Target, a virulence factor domain-containing protein or one domain of it: MINIKIMYWKEIPVQILVEDSCIKRSVELDQRFQQAVDSIAMFDGSMGTDAYLDGWQWIESKSNMTLEIAIDKLTKYYNEGVPDNFVSNIRDQIKNGSRNESPGSIEKWINHDKPI

Starting nanobody: QVQLQESGGGLVQPGGSLRLSCAASGFTVSRAAMGWFRQAPGKEREFVAASAWSRGTTNYADSVKGRFTISTDNAKNTVYLQMNSLNSGDTAVYYCAANDFFYYPSSREKLYHYWGQGTQVTVSS

This is the structural model for those sequences.
């Protein structure tokens, strides 16, 4: 049994932390995710305000996978699965008032089952 | 394996100075968010200072601004806290903290997932 923590800024994932009783391992998702946070935070007016800070959170879950398998599957899930145009999709949702800022909301755009 | 080891604590007179060090291994401080937190006896742990690579910026608690300076030596993979004009309210255990991929100098301790064991600073006459 391992703990899995995914760092999100609002709905955008950026980092995976996996831990058991002995070790912690951390992996950064592709650069495009941090770039998306910067872009959306500027676009939605969060940059330079408490809203930006309040948007960061770890989302925890547990898994029976090994540390190595969890890291591999989760990084592939996000890096390969999130569409290239996801930032444009978020901007469109902001403009039309349909944005869901909750962690997990953009995962519906991934055509694969979440490994956890 | 990530490790953070603080050093440089000790006993100091009011008005004095200390420099704390935090040697990091298992990740590169120049790509991380590095923070200093402190805990006085009977109190909750509180934010002191942070720096991060991507923003080129630092963040300080109001109570230490102008007296404390966070800095890094990338060649030694070490972060420092220079503490000047110390007073009794600065007596605490000081902790180094890190998030090895985070680019913002956050005051929110929940965002740091690596922690040192702490070094004691005591300010007394």
């Amino acid at each position: 049994m391992i703990n899995i923590k995914i760092m999100y800024w609002k709905e955008i994932p950026v980092q995976i932390l996996v831990e058991d009783s002995c070790i912690k391992r951390s992996v950064e998702l592709d650069q495009r995710f941090q770039q998306a946070v910067d872009s959306i935070a500027m676009f939605d007016g969060s940059m330079g305000t408490d809203a930006y800070l309040d948007g960061w959170q770890w989302i925890e879950s547990k898994s029976n996978m090994t540390l190595e398998i969890a890291i591999d599957k989760l990084t592939k899930y996000y890096n390969e699965g999130v569409p290239d145009n996801f930032v444009s999709n978020i901007r469109d949702q902001i403009k039309n008032g349909s944005r869901n800022e909750s962690p997990g909301s953009i995962e519906k755009w991934i055509n694969h089952d979440k490994p956890i | 394996q990530v490790q953070l080891q603080e050093s440089g604590g000790g006993l100091v007179q009011p008005g004095g100075s200390l420099r704390l060090s935090c040697a990091a291994s298992g990740f590169t401080v120049s790509r991380a968010a590095m923070g200093w937190f402190r805990q006085a006896p009977g109190k909750e742990r509180e934010f002191v200072a942070a720096s991060a690579w991507s923003r080129g910026t630092t963040n300080y608690a109001d109570s230490v601004k102008g007296r404390f300076t966070i800095s890094t030596d990338n060649a030694k993979n070490t972060v420092y806290l220079q503490m000047n004009s110390l007073n009794s309210g600065d007596t605490a255990v000081y902790y180094c903290a890190a998030n090895d991929f985070f680019y913002y100098p956050s005051s929110r301790e929940k965002l740091y997932h690596y922690w040192g064991q702490g070094t004691q600073v005591t300010v007394s006459s």

The site spans target strands bearing M7, Q15, L17, K24, S26 to E28 and W56 to W58, and helices bearing Q34, D38 and Y52 to D54. The nanobody meets it mostly through CDR3, while its CDR2 residue R55 forms a salt bridge with target D38. Numbering runs sequentially along each chain, without an antibody scheme. All structures and outcomes here come from computation, not experiment.

Is F101G with F102P an upgrade?

Result: No, a large predicted downgrade. Binder F101 lies against target S26, V27 and E28, and its neighbor F102 against target W56. The mutant has no reliable pose. Removing both rings probably costs much buried surface, though glycine and proline may also disturb the loop.

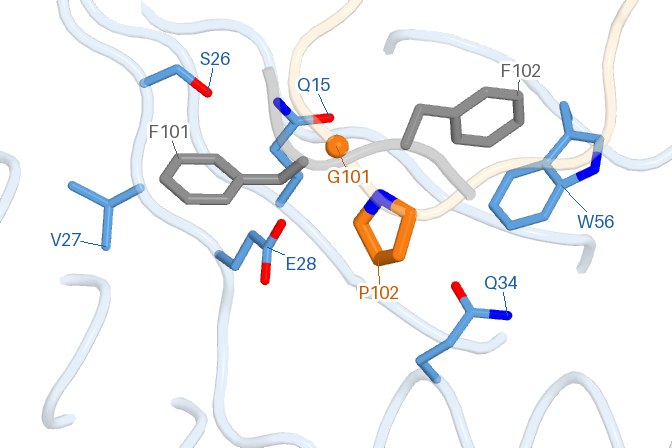
F101G and F102P near target S26, V27, E28 and W56, with old side chains gray, new ones orange and target residues blue. Each close-up shows one of several predicted models, with close polar atoms joined by dashes; some don't hold up in repeat predictions, and the text doesn't count them.

Does L111I, in CDR3, weaken or strengthen binding?

Result: It strengthens predicted binding, and we keep it. Leucine touches target M7 and W56, isoleucine only M7. Elsewhere, binder R108 gains a salt bridge to target D50, K110 a hydrogen bond to target W56's backbone, and H113 contact with target W58, while R55 loses its bridge. Branching nearer the backbone may seat the loop better.

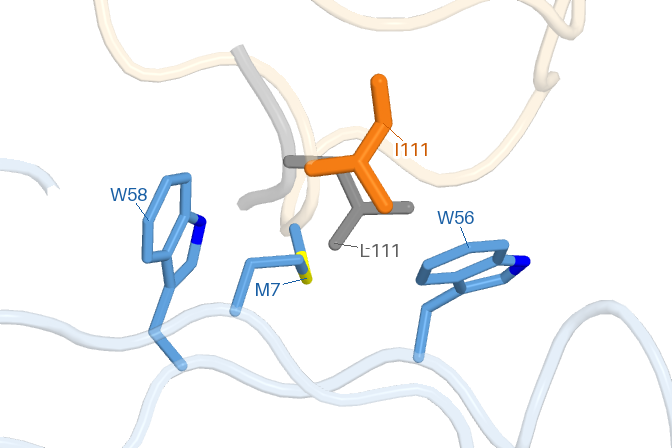
L111I beside target M7, W56 and W58.

True or false: I111W would boost affinity for the target.

Result: False; predicted affinity drops sharply. Isoleucine rests on target M7, but with tryptophan no dependable pose emerges. The double ring is probably too bulky here.

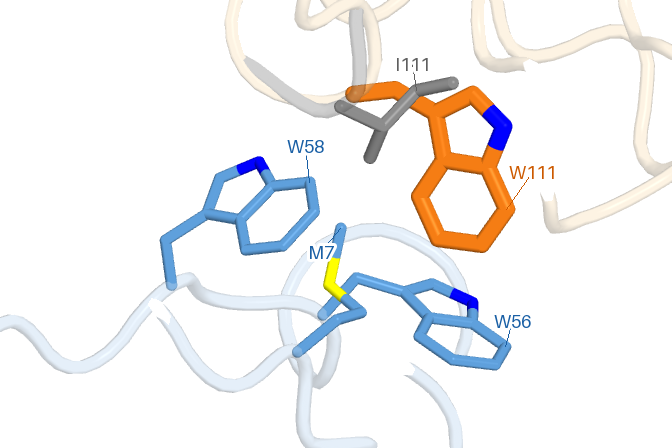
I111W laid onto the earlier pose, near target M7, W56 and W58.

We need a binder at least as good as the best design so far. Does N99Q with F101G clear that bar?

Result: Yes, it roughly matches it in prediction, but neither edit is kept. Binder Q99 retains asparagine's hydrogen bond to target Q15, adds one to S26 and reaches W58. Binder G101 gives up the ring's packing and makes a backbone hydrogen bond to target Q34. The longer glutamine may offset the missing ring.

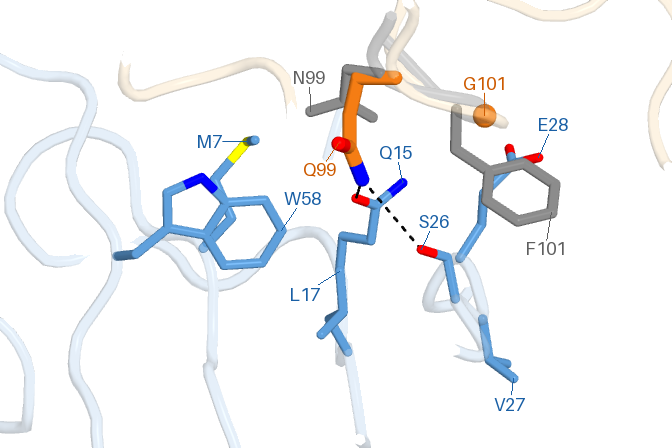
N99Q and F101G near target Q15, S26, V27, E28 and W58.

What impact does Y103P have on binding strength?

Result: Predicted strength decreases. This CDR3 tyrosine packs against target Q34, D38 and W56 and hydrogen-bonds to D38 and Y52. Proline only grazes Q34, apparently lacking the reach, and binder I111 also loses contact with target M7.

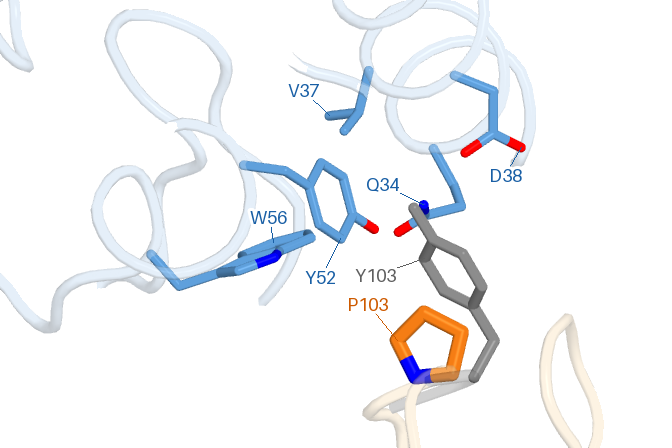
Y103P near target Q34, D38, Y52 and W56.

Is Y104E with S106A an upgrade?

Result: No, a predicted downgrade. Binder Y104 rests on target Y52 and L53. Glutamate still touches Y52, and hydrogen-bonds to it, but brings negative charge close to target D38. Binder position 106 loses only a faint touch on target L53. Repulsion is a plausible cause, though the edits are not separated.

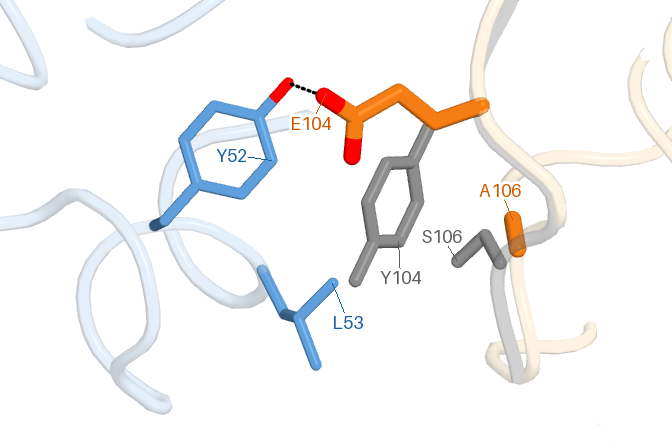
Y104E and S106A beside target Y52 and L53.

Does N99V with P105A weaken or strengthen binding?

Result: It greatly strengthens predicted binding, and both edits stay. Binder V99 trades asparagine's hydrogen bond to target Q15 for light contact with M7, Q15 and W58. Position 105 has no lasting contact before or after. The backbones of binder D100 and F101 now bond to target Q15 and R55 regains its bridge, while Y103 loses its bonds to target D38 and Y52. The loop seems to resettle, but we cannot credit either edit alone.

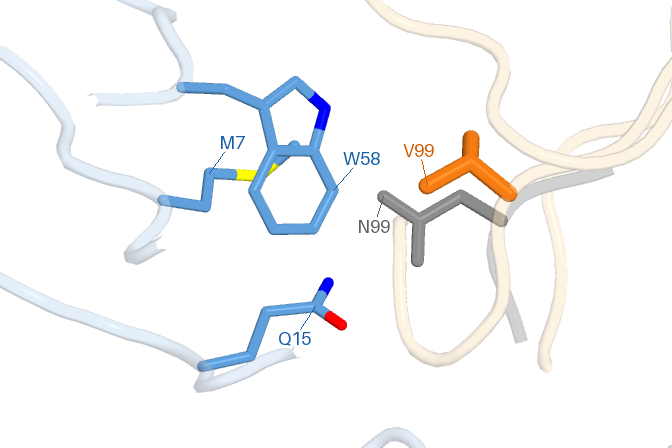
N99V among target M7, Q15 and W58.

True or false: R108V with I111D would boost affinity.

Result: False; predicted affinity plunges, and no convincing pose remains. Binder R108 leans on target L53, while I111 now packs against target M7 and W56 and bonds through its backbone to W58. Shortening the first and putting charge at the second could each hurt.

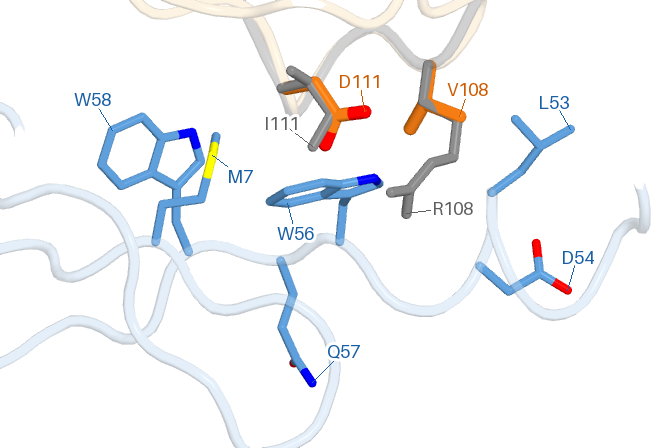
R108V and I111D laid onto the earlier pose, near target M7, L53, W56 and W58.

Does F101V with Y103L at least equal the best design so far?

Result: No, it is predicted to fall far short. Binder V101 touches target Q15 but abandons the S26 to E28 stretch. Binder Y103, by now hydrogen-bonded to target E28 and packed against E28 and Q34, becomes a leucine that only brushes Q34. These smaller side chains apparently cannot cover the same surface.

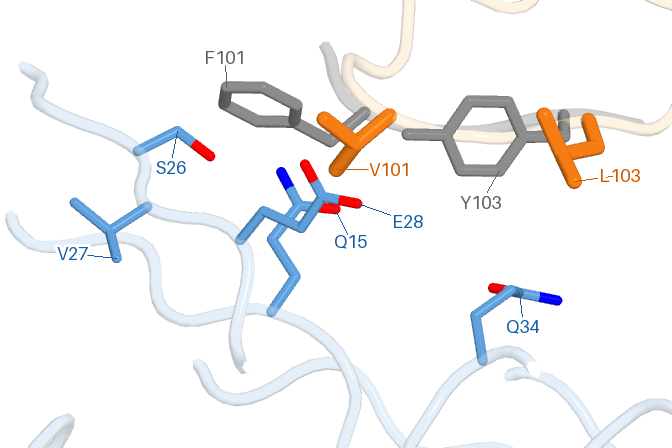
F101V and Y103L near target Q15, S26, E28 and Q34.

How does F101V alone affect binding strength?

Result: Predicted strength falls steeply. Even with binder Y103 intact, the mutant has no trustworthy pose. Valine is hydrophobic, but probably too short to replace the ring along target S26, V27 and E28.

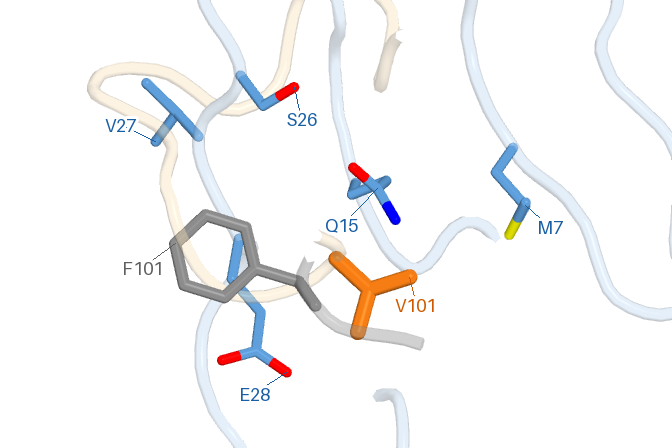
F101V laid onto the earlier pose, near target Q15, S26, V27 and E28.

Is I111D alone an upgrade?

Result: No, a major predicted downgrade, without a reliable pose. This edit therefore does severe damage even without R108V. Burying a carboxylate against target M7 and W56 would strip away its water with no positive partner to compensate.

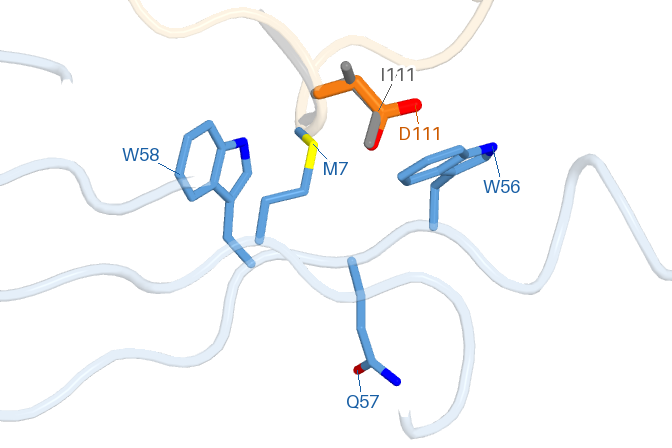
I111D laid onto the earlier pose, near target M7, W56 and W58.

Does Y104F with H113T weaken or strengthen binding?

Result: It strengthens predicted binding, and both edits carry forward. Binder F104 stays on target Y52 but leaves L53. Near the end of CDR3, T113 keeps histidine's contact with target L17 and backbone bond to K24, while exchanging packing on K5 and K24 for W58. The compact threonine may fit better there, but the contacts do not settle which edit helps.

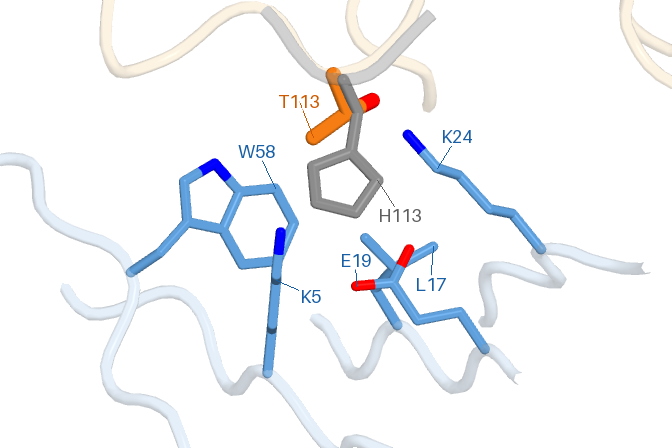
H113T among target K5, L17, K24 and W58.

True or false: F102E with I111T would boost affinity.

Result: False; predicted affinity goes far down, with no credible pose. Binder F102 and I111 both press on target M7 and W56. Making one charged and the other polar probably spoils that shared hydrophobic cluster.

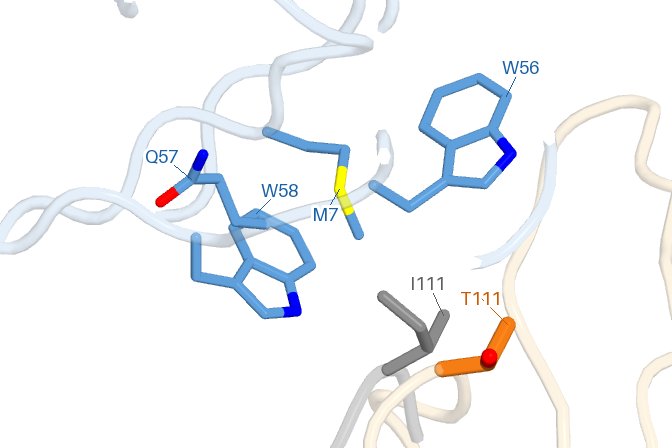
I111T beside target M7, W56 and W58.

Is the mutant with R55V and F102P at least as good as the best design so far?

Result: No, it is predicted to be far weaker, and its pose is uncertain. Valine cannot make binder R55's salt bridge to target D38, and proline lacks the aromatic ring that covers target M7 and W56. Since the bridge disappears in the improved L111I mutant, we may suspect F102P more.

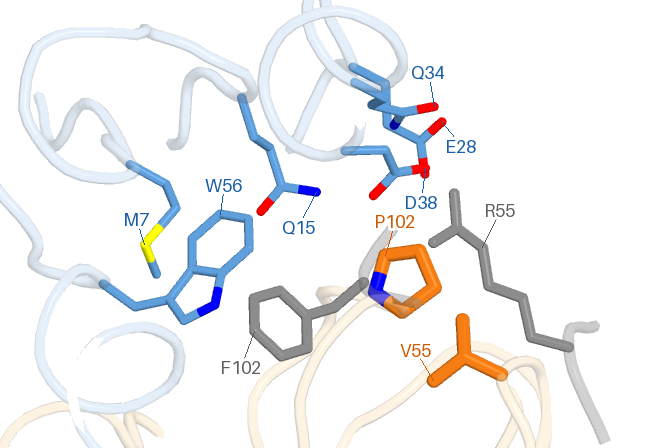
R55V and F102P near target M7, D38 and W56.

What does F101G with I111F do to binding strength?

Result: Predicted strength decreases greatly. Binder F111 preserves isoleucine's contacts with target M7, W56 and W58. Binder G101, however, only skims target Q15, E28 and Q34, and Y103 loses its hold on target E28. That points toward the glycine, though it is tolerated earlier alongside Q99, and I111F is not tested alone.

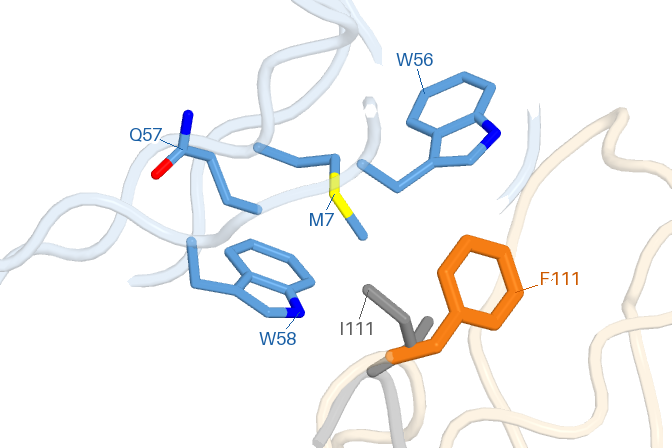
I111F beside target M7, W56 and W58.

Is F101K with T113Y an upgrade?

Result: No, a large predicted downgrade. Binder K101 hydrogen-bonds to target S26 and still touches E28, but leaves V27. Binder Y113 bonds to target E19 and reaches K5, but loses W58 and the backbone bond to K24. Binder Y103 again lets go of target E28. The new polar contacts seem not to repay these losses.

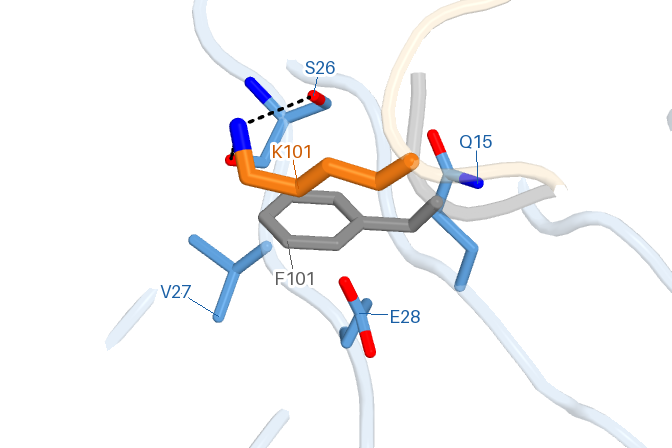
F101K near target Q15, S26, V27 and E28.

The best design overall carries N99V, Y104F, P105A, L111I and H113T, and is predicted to bind far better than the start, with a confidently modelled interface.

Final nanobody: QVQLQESGGGLVQPGGSLRLSCAASGFTVSRAAMGWFRQAPGKEREFVAASAWSRGTTNYADSVKGRFTISTDNAKNTVYLQMNSLNSGDTAVYYCAAVDFFYFASSREKIYTYWGQGTQVTVSS

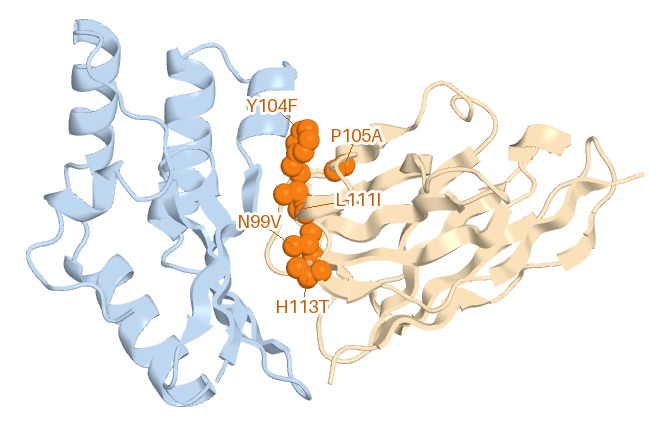
The final complex, target pale blue and binder pale orange, with side chains that differ from the start as orange spheres.

So what does this target want? The predictions favor a CDR3 rich in rings: F101 along target S26 to E28, F102 on target M7 and W56, Y103 against target E28 and Q34, and F104 on target Y52. Binder position 111 suits a medium-sized hydrophobic side chain, with isoleucine the best tried. Backbone hydrogen bonds tie the loop to target Q15, K24 and W58, and binder R55 and R108 pair with target D38 and D54. Compact V99, A105 and T113 are favored, though only tested as parts of paired edits.

The predictions argue against tryptophan or aspartate at binder position 111, valine at 101 and proline at 103. Less certainly, they discourage proline or charge at 102 and an acid at 104, near target D38. Glycine at 101 holds level only in the mutant with Q99, so the ring is the safer choice.